# Editing a minibinder against an ArsR family regulator

The target was a DNA-binding transcriptional regulator of the ArsR family, from Pseudomonadota.

Target sequence: MVKHDDVQLDLVFAALADGTRRRVLTQLEQGSYSVSELAQQHAMSLPGFMKHLAVLEAAGLIARSKQGRIVRCTLEAEPMQEAAQWIAHYERYWNAQLDALGRYLYHEEQTCTQANTPEKSASSAITPSVPTKSGARGPSRKR

Starting binder sequence: SPEEFYREIKKLIKKGKGSKNPDAKEAVAVFEEGLELMKKGKFNEKNKKKFIKYLTLLIIILANQ

Predicted structure:
């Protein structure tokens, strides 16, 4: 499972990265189709279309079955489900990152909300006359 | 860090705006809306799920170009 899943998963994600191939998969959700039926929905050469089908088949996302003289394509959902599980694992990571980003951006926009903290009144009460200029700007603070 | 993640999201927005792929352009719109909702404190679980969906899709698209 481990190394074979990694190779298969790579093929699945590469297959999904193309809009034409995603549309073919969507068509197949409705049922089986012959190669010619699928090709009619896409404005490209038959050899070009067959290359897309080969990519989908190599990823295990479609299967061909012979019913009489017609070869029909059907959707294979199992590799799609494994890709979804991989994505769901990273969704937990993204959830945490987005929560942190939300807090960060909200604070950035709401910096003036610190007016709800009256701590500054305590600091003014602790100035019992620091008349010493050396105290306020003492040698240790000349930096 | 959230600052680093923000920079990565902005890089993805820039790449998506330059893309001719319509899925990439939709992802940019989702990201920009989501970031504005975050600034307003209105980024809810529904928005977050949508953001993640398009983040995942755009990463897959860009990795396989």
């Amino acid at each position: 499972m481990v190394k074979h899943d990694d190779v298969q998963l790579d093929l699945v994600f590469a297959a999904l990265a193309d809009g034409t191939r995603r549309r073919v998969l969507t068509q197949l959700e409705q049922g089986s189709y012959s190669v010619s039926e699928l090709a009619q929905q896409h404005a490209m050469s038959l050899p070009g279309f067959m290359k897309h089908l080969a990519v989908l088949e190599a990823a295990g996302l479609i299967a061909r079955s012979k019913q009489g003289r017609i070869v029909r394509c059907t959707l294979e959902a199992e590799p799609m489900q494994e890709a979804a599980q991989w994505i769901a694992h990273y969704e937990r990571y993204w959830n945490a990152q987005l929560d942190a980003l939300g807090r960060y951006l909200y604070h950035e926009e709401q910096t003036c909300t610190q007016a709800n903290t009256p701590e500054k009144s305590a600091s003014s009460a602790i100035t019992p006359s620091v008349p010493t200029k050396s105290g306020a700007r003492g040698p240790s603070r000349k930096r | 860090s959230p600052e680093e993640f923000y920079r990565e999201i902005k890089k993805l927005i820039k790449k998506g705006k330059g893309s001719k792929n319509p899925d990439a352009k939709e992802a940019v719109a989702v990201f920009e809306e989501g970031l504005e909702l975050m600034k307003k404190g209105k980024f809810n679980e529904k928005n977050k799920k949508k953001f993640i969906k398009y983040l995942t899709l755009l990463i897959i698209i860009l990795a396989n170009q």

All structures here were predicted, and every statement about binding rests on computed assessments of their interfaces, not on measurement.

## Design 1: K48A and I52L

The edits K48A and I52L changed two residues in the binder's third helix. K48 had lain against target N95 and L98, with a hydrogen bond to N95 and a salt bridge to D99, while I52 had touched target E91, W94, N95 and L98. By the model, this design was less likely to bind, and the starting binder remained the current lead. The prediction gave no reliable placement of the binder, so there were no new contacts to interpret, and neither edit could be singled out.

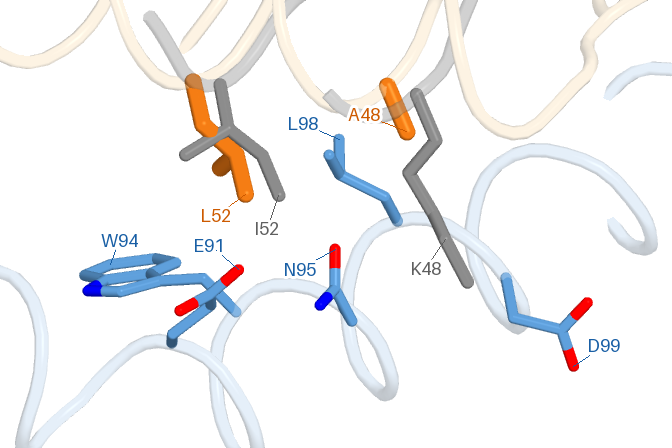
K48A and I52L are shown near target E91, W94, N95, L98 and D99, with old side chains in gray, new ones in orange and target residues in blue. The close-ups each come from a single predicted structure, whose polar contacts are dashed; a bond that most other predictions lack is treated as absent in the text.

## Design 2: E3A

E3A shortened a glutamate in the binder's first helix that had rested against target Y104. The predicted effect was neutral, and the edit was not kept. Alanine still touched Y104, although the binder shifted and its K39 lost contact with target L105. The carboxylate apparently contributed little.

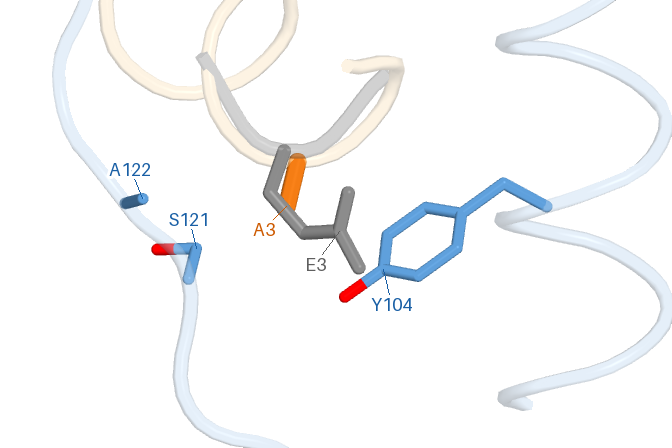
E3A is shown with target Y104, S121 and A122, the old binder superimposed on the new pose.

## Design 3: E45K and K48L

E45K and K48L both lay in the third helix. Binder E45 had made no consistent contact with the target, whereas K48 had reached target N95, L98 and D99. The pair was computed to be unfavorable and was discarded. K45 made no consistent contact either, and L48 stayed against N95 and L98 without the hydrogen bond or salt bridge. Because a charge reversal accompanied those losses, they could not be identified as the cause.

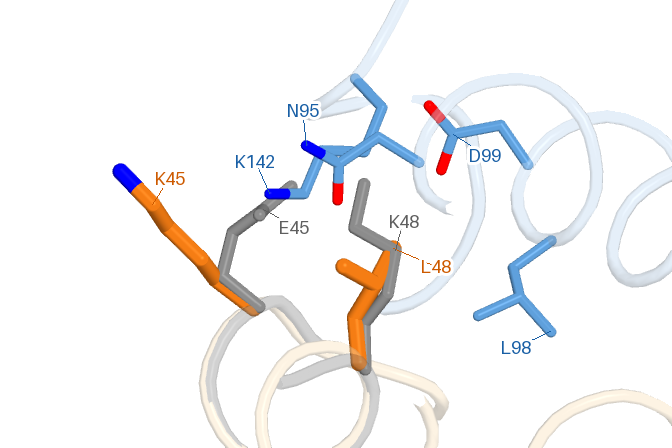
E45K and K48L are shown with target N95, L98, D99 and K142, the old binder overlaid on the new pose.

## Design 4: N64Y

N64Y placed an aromatic ring near the end of the third helix, where asparagine had touched target A14 and A17. The design was about as likely to bind as the current lead, by the model, and was set aside. Tyrosine contacted target D10, F13 and A14 and formed a hydrogen bond to D10, but the binder shifted and the A17 contact disappeared. The gains and the rearrangement may have offset each other.

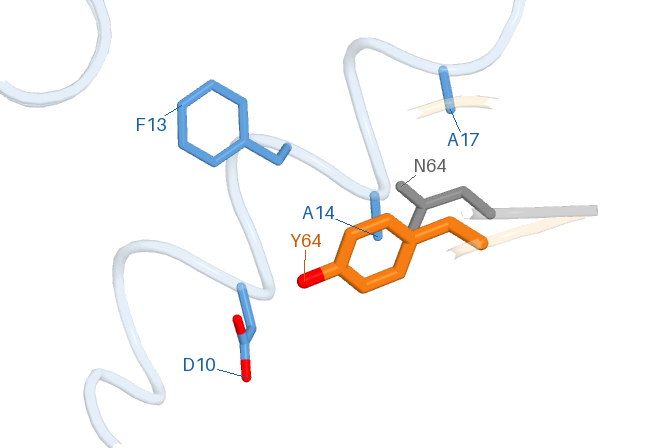
N64Y is shown beside target D10, F13, A14 and A17.

## Design 5: K40A

K40A removed a lysine from the binder's second helix that had only grazed target Y106. The edit was computed to be neutral, so the lysine stayed. Alanine made similarly marginal contact, suggesting that this position lay at the fringe of the interface.

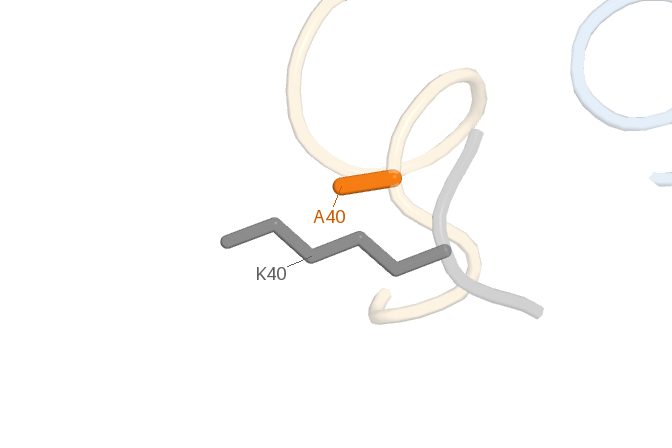
K40A is shown with no target residue close enough to be drawn.

## Design 6: N21D

N21D introduced a negative charge into the loop between the binder's first two helices, where asparagine had no lasting contact with the target. The predicted effect was positive, and this design became the current lead.

D21 formed a salt bridge with target R22, which had already paired with binder D23 in the starting design. Binder I61 also came against R22, while binder K48 lost its hydrogen bond to target N95. Aspartate is nearly the same size as asparagine, so the benefit probably came from placing a complementary charge beside the arginine.

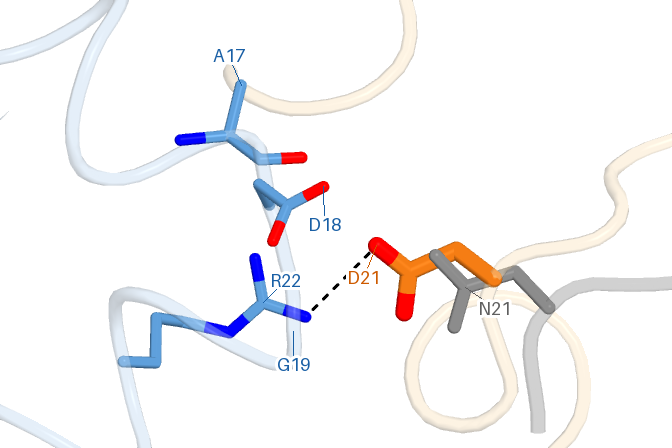
N21D is shown near target A17, D18, G19 and R22.

## Design 7: K48T

K48T replaced the binder lysine that lay against target N95 and L98 and formed a salt bridge with D99. By the model, the likelihood of binding hardly changed, and the edit was not adopted. Threonine only brushed N95 and L98, the salt bridge was gone, and binder I59 lost contact with target W94. The lysine thus seemed dispensable here, perhaps because an ion pair near solvent gains little over hydration of the separate charges.

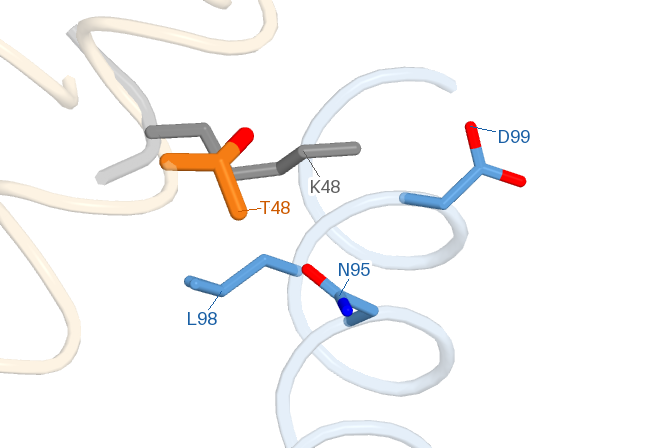
K48T is shown with target N95, L98 and D99.

## Design 8: Y6I

Y6I exchanged an aromatic residue in the first helix for a branched aliphatic one. The tyrosine had contacted target L101 and L105. The edit was computed to be neither favorable nor unfavorable, and the current lead stood. Isoleucine kept only the L101 contact, while binder P2 also came against L101. A smaller hydrophobic side chain appeared sufficient at this position.

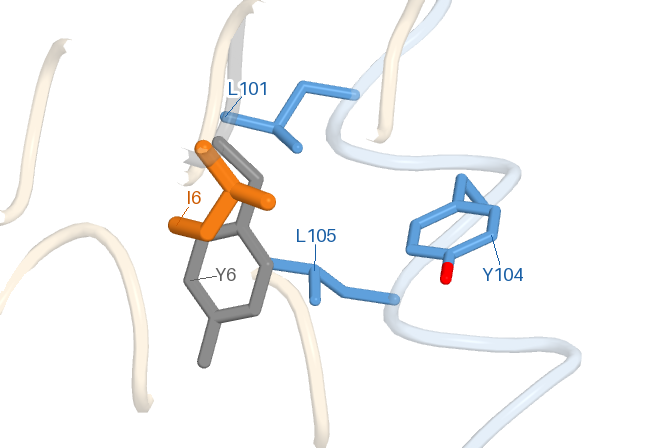
Y6I is shown beside target L101, Y104 and L105.

## Design 9: M38H

M38H altered a methionine in the second helix that had lain across target L101, G102 and L105. The predicted effect was negative, so methionine was retained. Histidine touched G102 and L105 but lost L101, while binder I52 picked up a contact with target E91. A flexible, nonpolar chain can follow the shallow surface formed by a glycine between leucines, and the rigid, more polar imidazole probably fitted it less well.

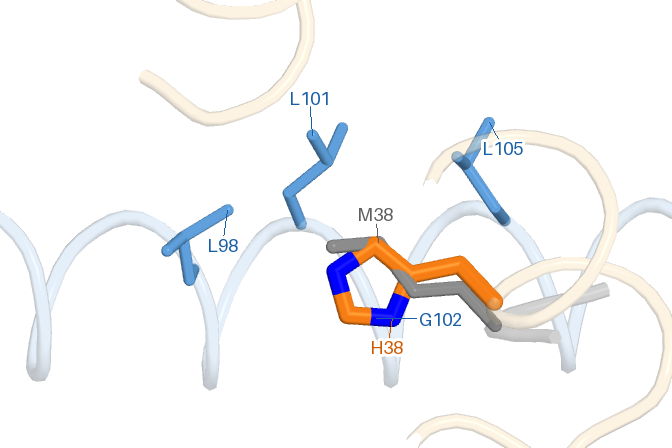
M38H is shown among target L98, L101, G102 and L105.

## Design 10: Y6F

Y6F removed the hydroxyl from the binder tyrosine that touched target L101 and L105. The model left the chance of binding essentially unchanged, and the edit was not carried forward. Phenylalanine preserved both contacts. Together with Y6I, this suggested that a hydrophobic side chain could serve here without the hydroxyl or even the ring.

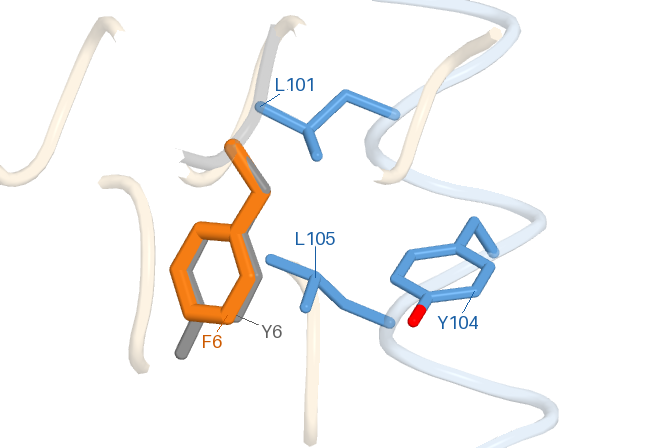
Y6F is shown with target L101, Y104 and L105, the old binder superimposed on the new pose.

## Design 11: N64Y

N64Y was now made in the binder carrying N21D, where the asparagine again touched target A14 and A17. This design was more likely to bind, by the model, and became the current lead.

Tyrosine lay against target F13, A14 and A17 and formed a hydrogen bond to D10. Its ring probably covered this nonpolar patch better than the small, polar asparagine had. Unlike in design 4, the binder held its pose and kept the A17 contact. D21 may have helped by steadying the binder at nearby target R22, which would explain why the same edit fared differently in the two backgrounds.

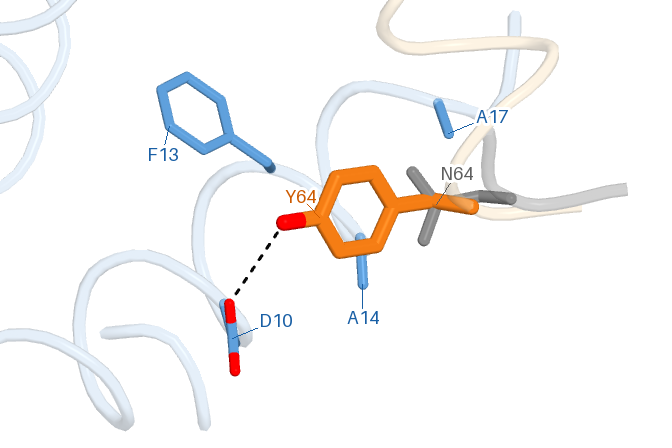
N64Y is shown against target D10, F13, A14 and A17.

## Design 12: K40A

K40A was made in the binder carrying N21D and N64Y, whose K40 lay at the edge of contact with target Y106. The predicted effect was negligible, and the edit was dropped. Alanine also just skimmed Y106, so there seemed to be little interaction to lose.

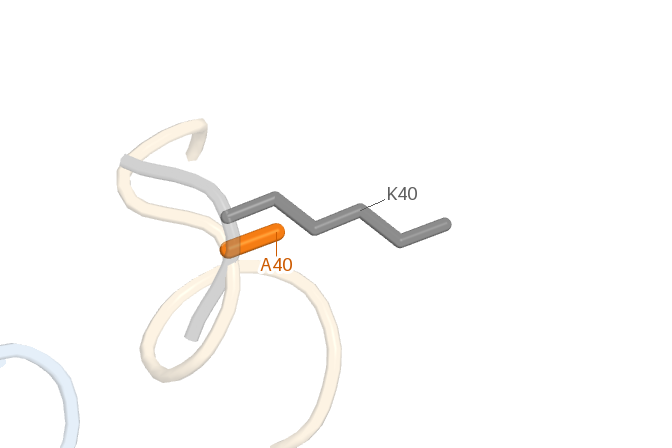
K40A is shown without target residues, since none lies near enough.

## Design 13: I52A

I52A cut back a side chain in the third helix that had rested on target W94, N95 and L98. The edit was computed to be unfavorable, and the current lead kept its isoleucine. Alanine touched only E91 and W94. Elsewhere, binder K48 gained packing against target D99 and binder T56 formed a hydrogen bond to target W94, but these did not compensate. A lone methyl group probably left too much of this part of the target helix uncovered.

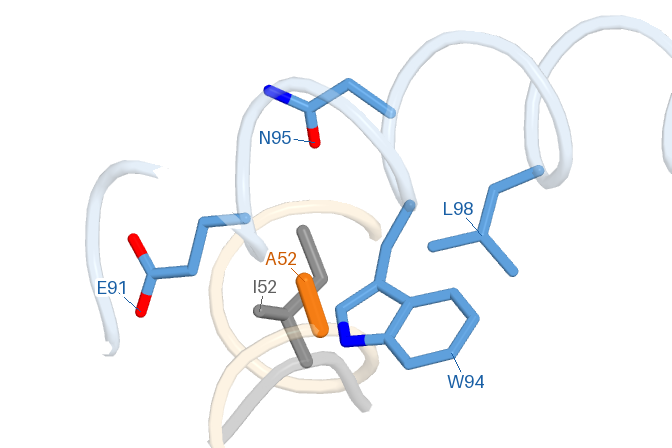
I52A is shown near target E91, W94, N95 and L98.

## Design 14: E3K

E3K reversed the charge of binder E3, which in the current lead both touched target Y104 and formed a hydrogen bond to it. By the model, the design was neither more nor less likely to bind, and it was not kept. Lysine maintained the contact without the hydrogen bond. With glutamate, alanine and lysine all tolerated, charge appeared unimportant here.

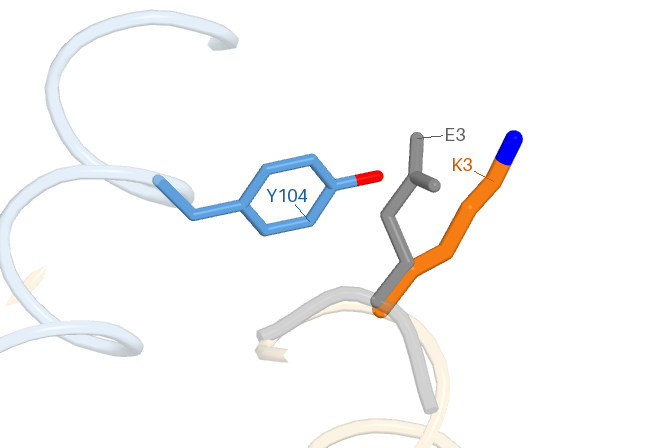
E3K is shown beside target Y104.

## Design 15: K48A

K48A, this time alone, removed the binder lysine that contacted target N95 and L98 and paired with D99. Its predicted effect was neutral, leaving the current lead in place. Alanine scarcely reached N95 and L98, while binder F43 came against L98. As with K48T, the salt bridge seemed expendable. This cast some suspicion on I52L in design 1, although the different background prevented a firm conclusion.

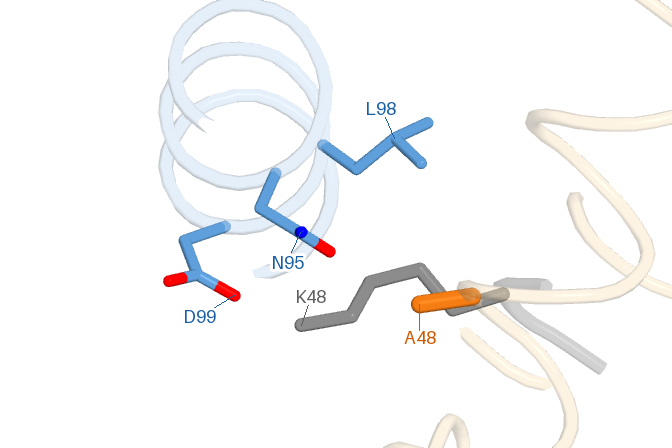
K48A is shown with target N95, L98 and D99.

## Design 16: Y64F

Y64F removed the hydroxyl through which binder Y64 bonded to target D10, leaving the ring that had touched F13, A14 and A17. The change was computed to make no real difference, and tyrosine was retained. Phenylalanine preserved the packing against all three residues. The benefit in design 11 therefore probably came from the ring more than from the hydrogen bond.

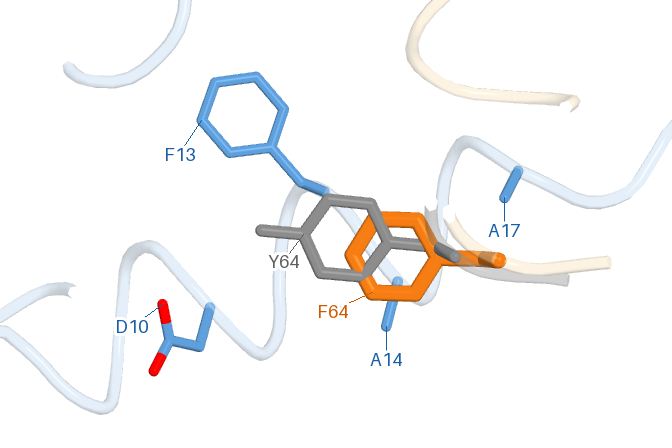
Y64F is shown near target D10, F13, A14 and A17.

## Design 17: L57K

L57K put a positive charge in the third helix, where leucine had lain against target R22. The binder became less likely to bind, by the model, and the edit was rejected. The lysine brought its charge close to that of R22, so repulsion was the likely cause, perhaps compounded by the loss of leucine's packing. This complemented design 6, in which a negative charge near the same arginine had helped.

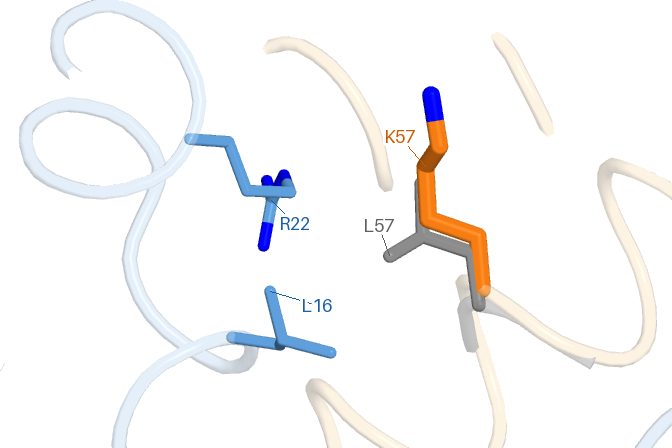
L57K is shown beside target L16 and R22.

## Design 18: I52R and I59M

I52R and I59M replaced two isoleucines in the third helix. Binder I52 had touched target W94, N95 and L98, and binder I59 had touched W94. Together the edits were computed to be favorable, and the design became the current lead.

R52 lay against target E91 and W94, formed a salt bridge with E91 and made a hydrogen bond to N95, though it did not reach L98. M59 kept the contact with W94. Arginine plausibly suited this mixed surface because its long stem could cover the tryptophan while its charged tip met polar partners. Methionine might also have fitted W94 better, and neither edit was tested alone, so the gain belonged to the pair.

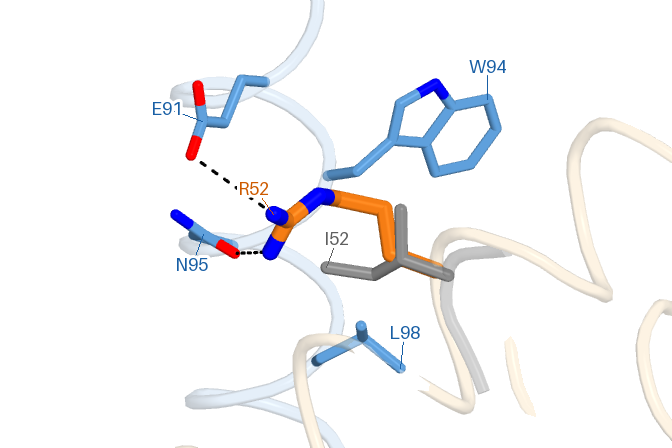
I52R is shown with target E91, W94, N95 and L98.

## Design 19: K40A

K40A was made in the binder that now also carried I52R and I59M, with K40 still only glancing off target Y106. The predicted effect was again neutral, and the edit was not kept. Alanine remained just as peripheral, consistent with a position that contributed little in any background tested.

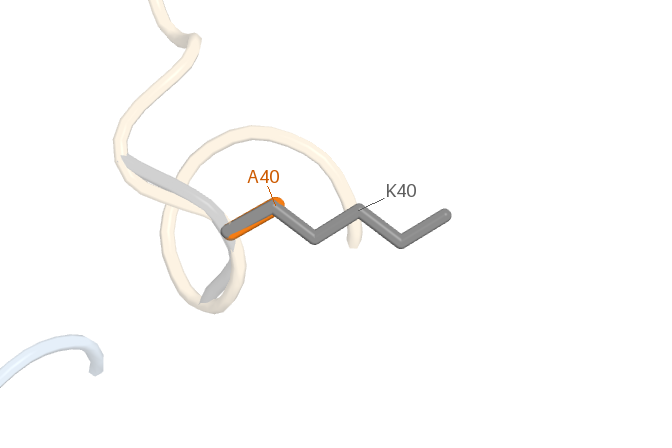
K40A is shown with the old binder overlaid on the new pose and no target residue near enough to be drawn.

## The final design and what the target favors

The best binder was design 18, which carried N21D, I52R, I59M and N64Y. By the model, it was far more likely to bind than the starting design, and its interface was predicted with confidence.

Final binder sequence: SPEEFYREIKKLIKKGKGSKDPDAKEAVAVFEEGLELMKKGKFNEKNKKKFRKYLTLLMIILAYQ

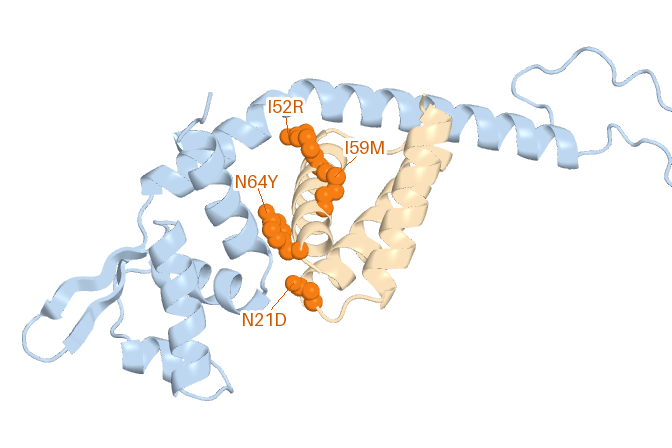
The whole final complex is shown with the target in pale blue, the binder in pale orange and side chains that differ from the start as orange spheres.

The predictions favored nonpolar coverage of the target helix bearing W94, L98, L101 and L105. Binder F5, Y6, M38, F51, L55 and M59 supplied much of it, although F5, F51 and L55 were never varied. Position 38 preferred methionine to histidine, while position 6 accepted tyrosine, phenylalanine or isoleucine. Position 52 appeared to need a substantial side chain, and arginine reaching target E91 and N95 was favored when paired with M59.

At the target's F13, A14 and A17 patch, the predictions favored an aromatic ring at binder position 64, alongside I60, once D21 was present. Around target R22, they favored negative charge, supplied by binder D21 and D23, with nonpolar contact from L57 and I61. Binder positions 3 and 40 tolerated the replacements tried, and position 48 accepted threonine or alanine as single edits. The changes to avoid, by the model, were a positive charge beside target R22, histidine at binder position 38, alanine at position 52, and the pairs K48A with I52L and E45K with K48L.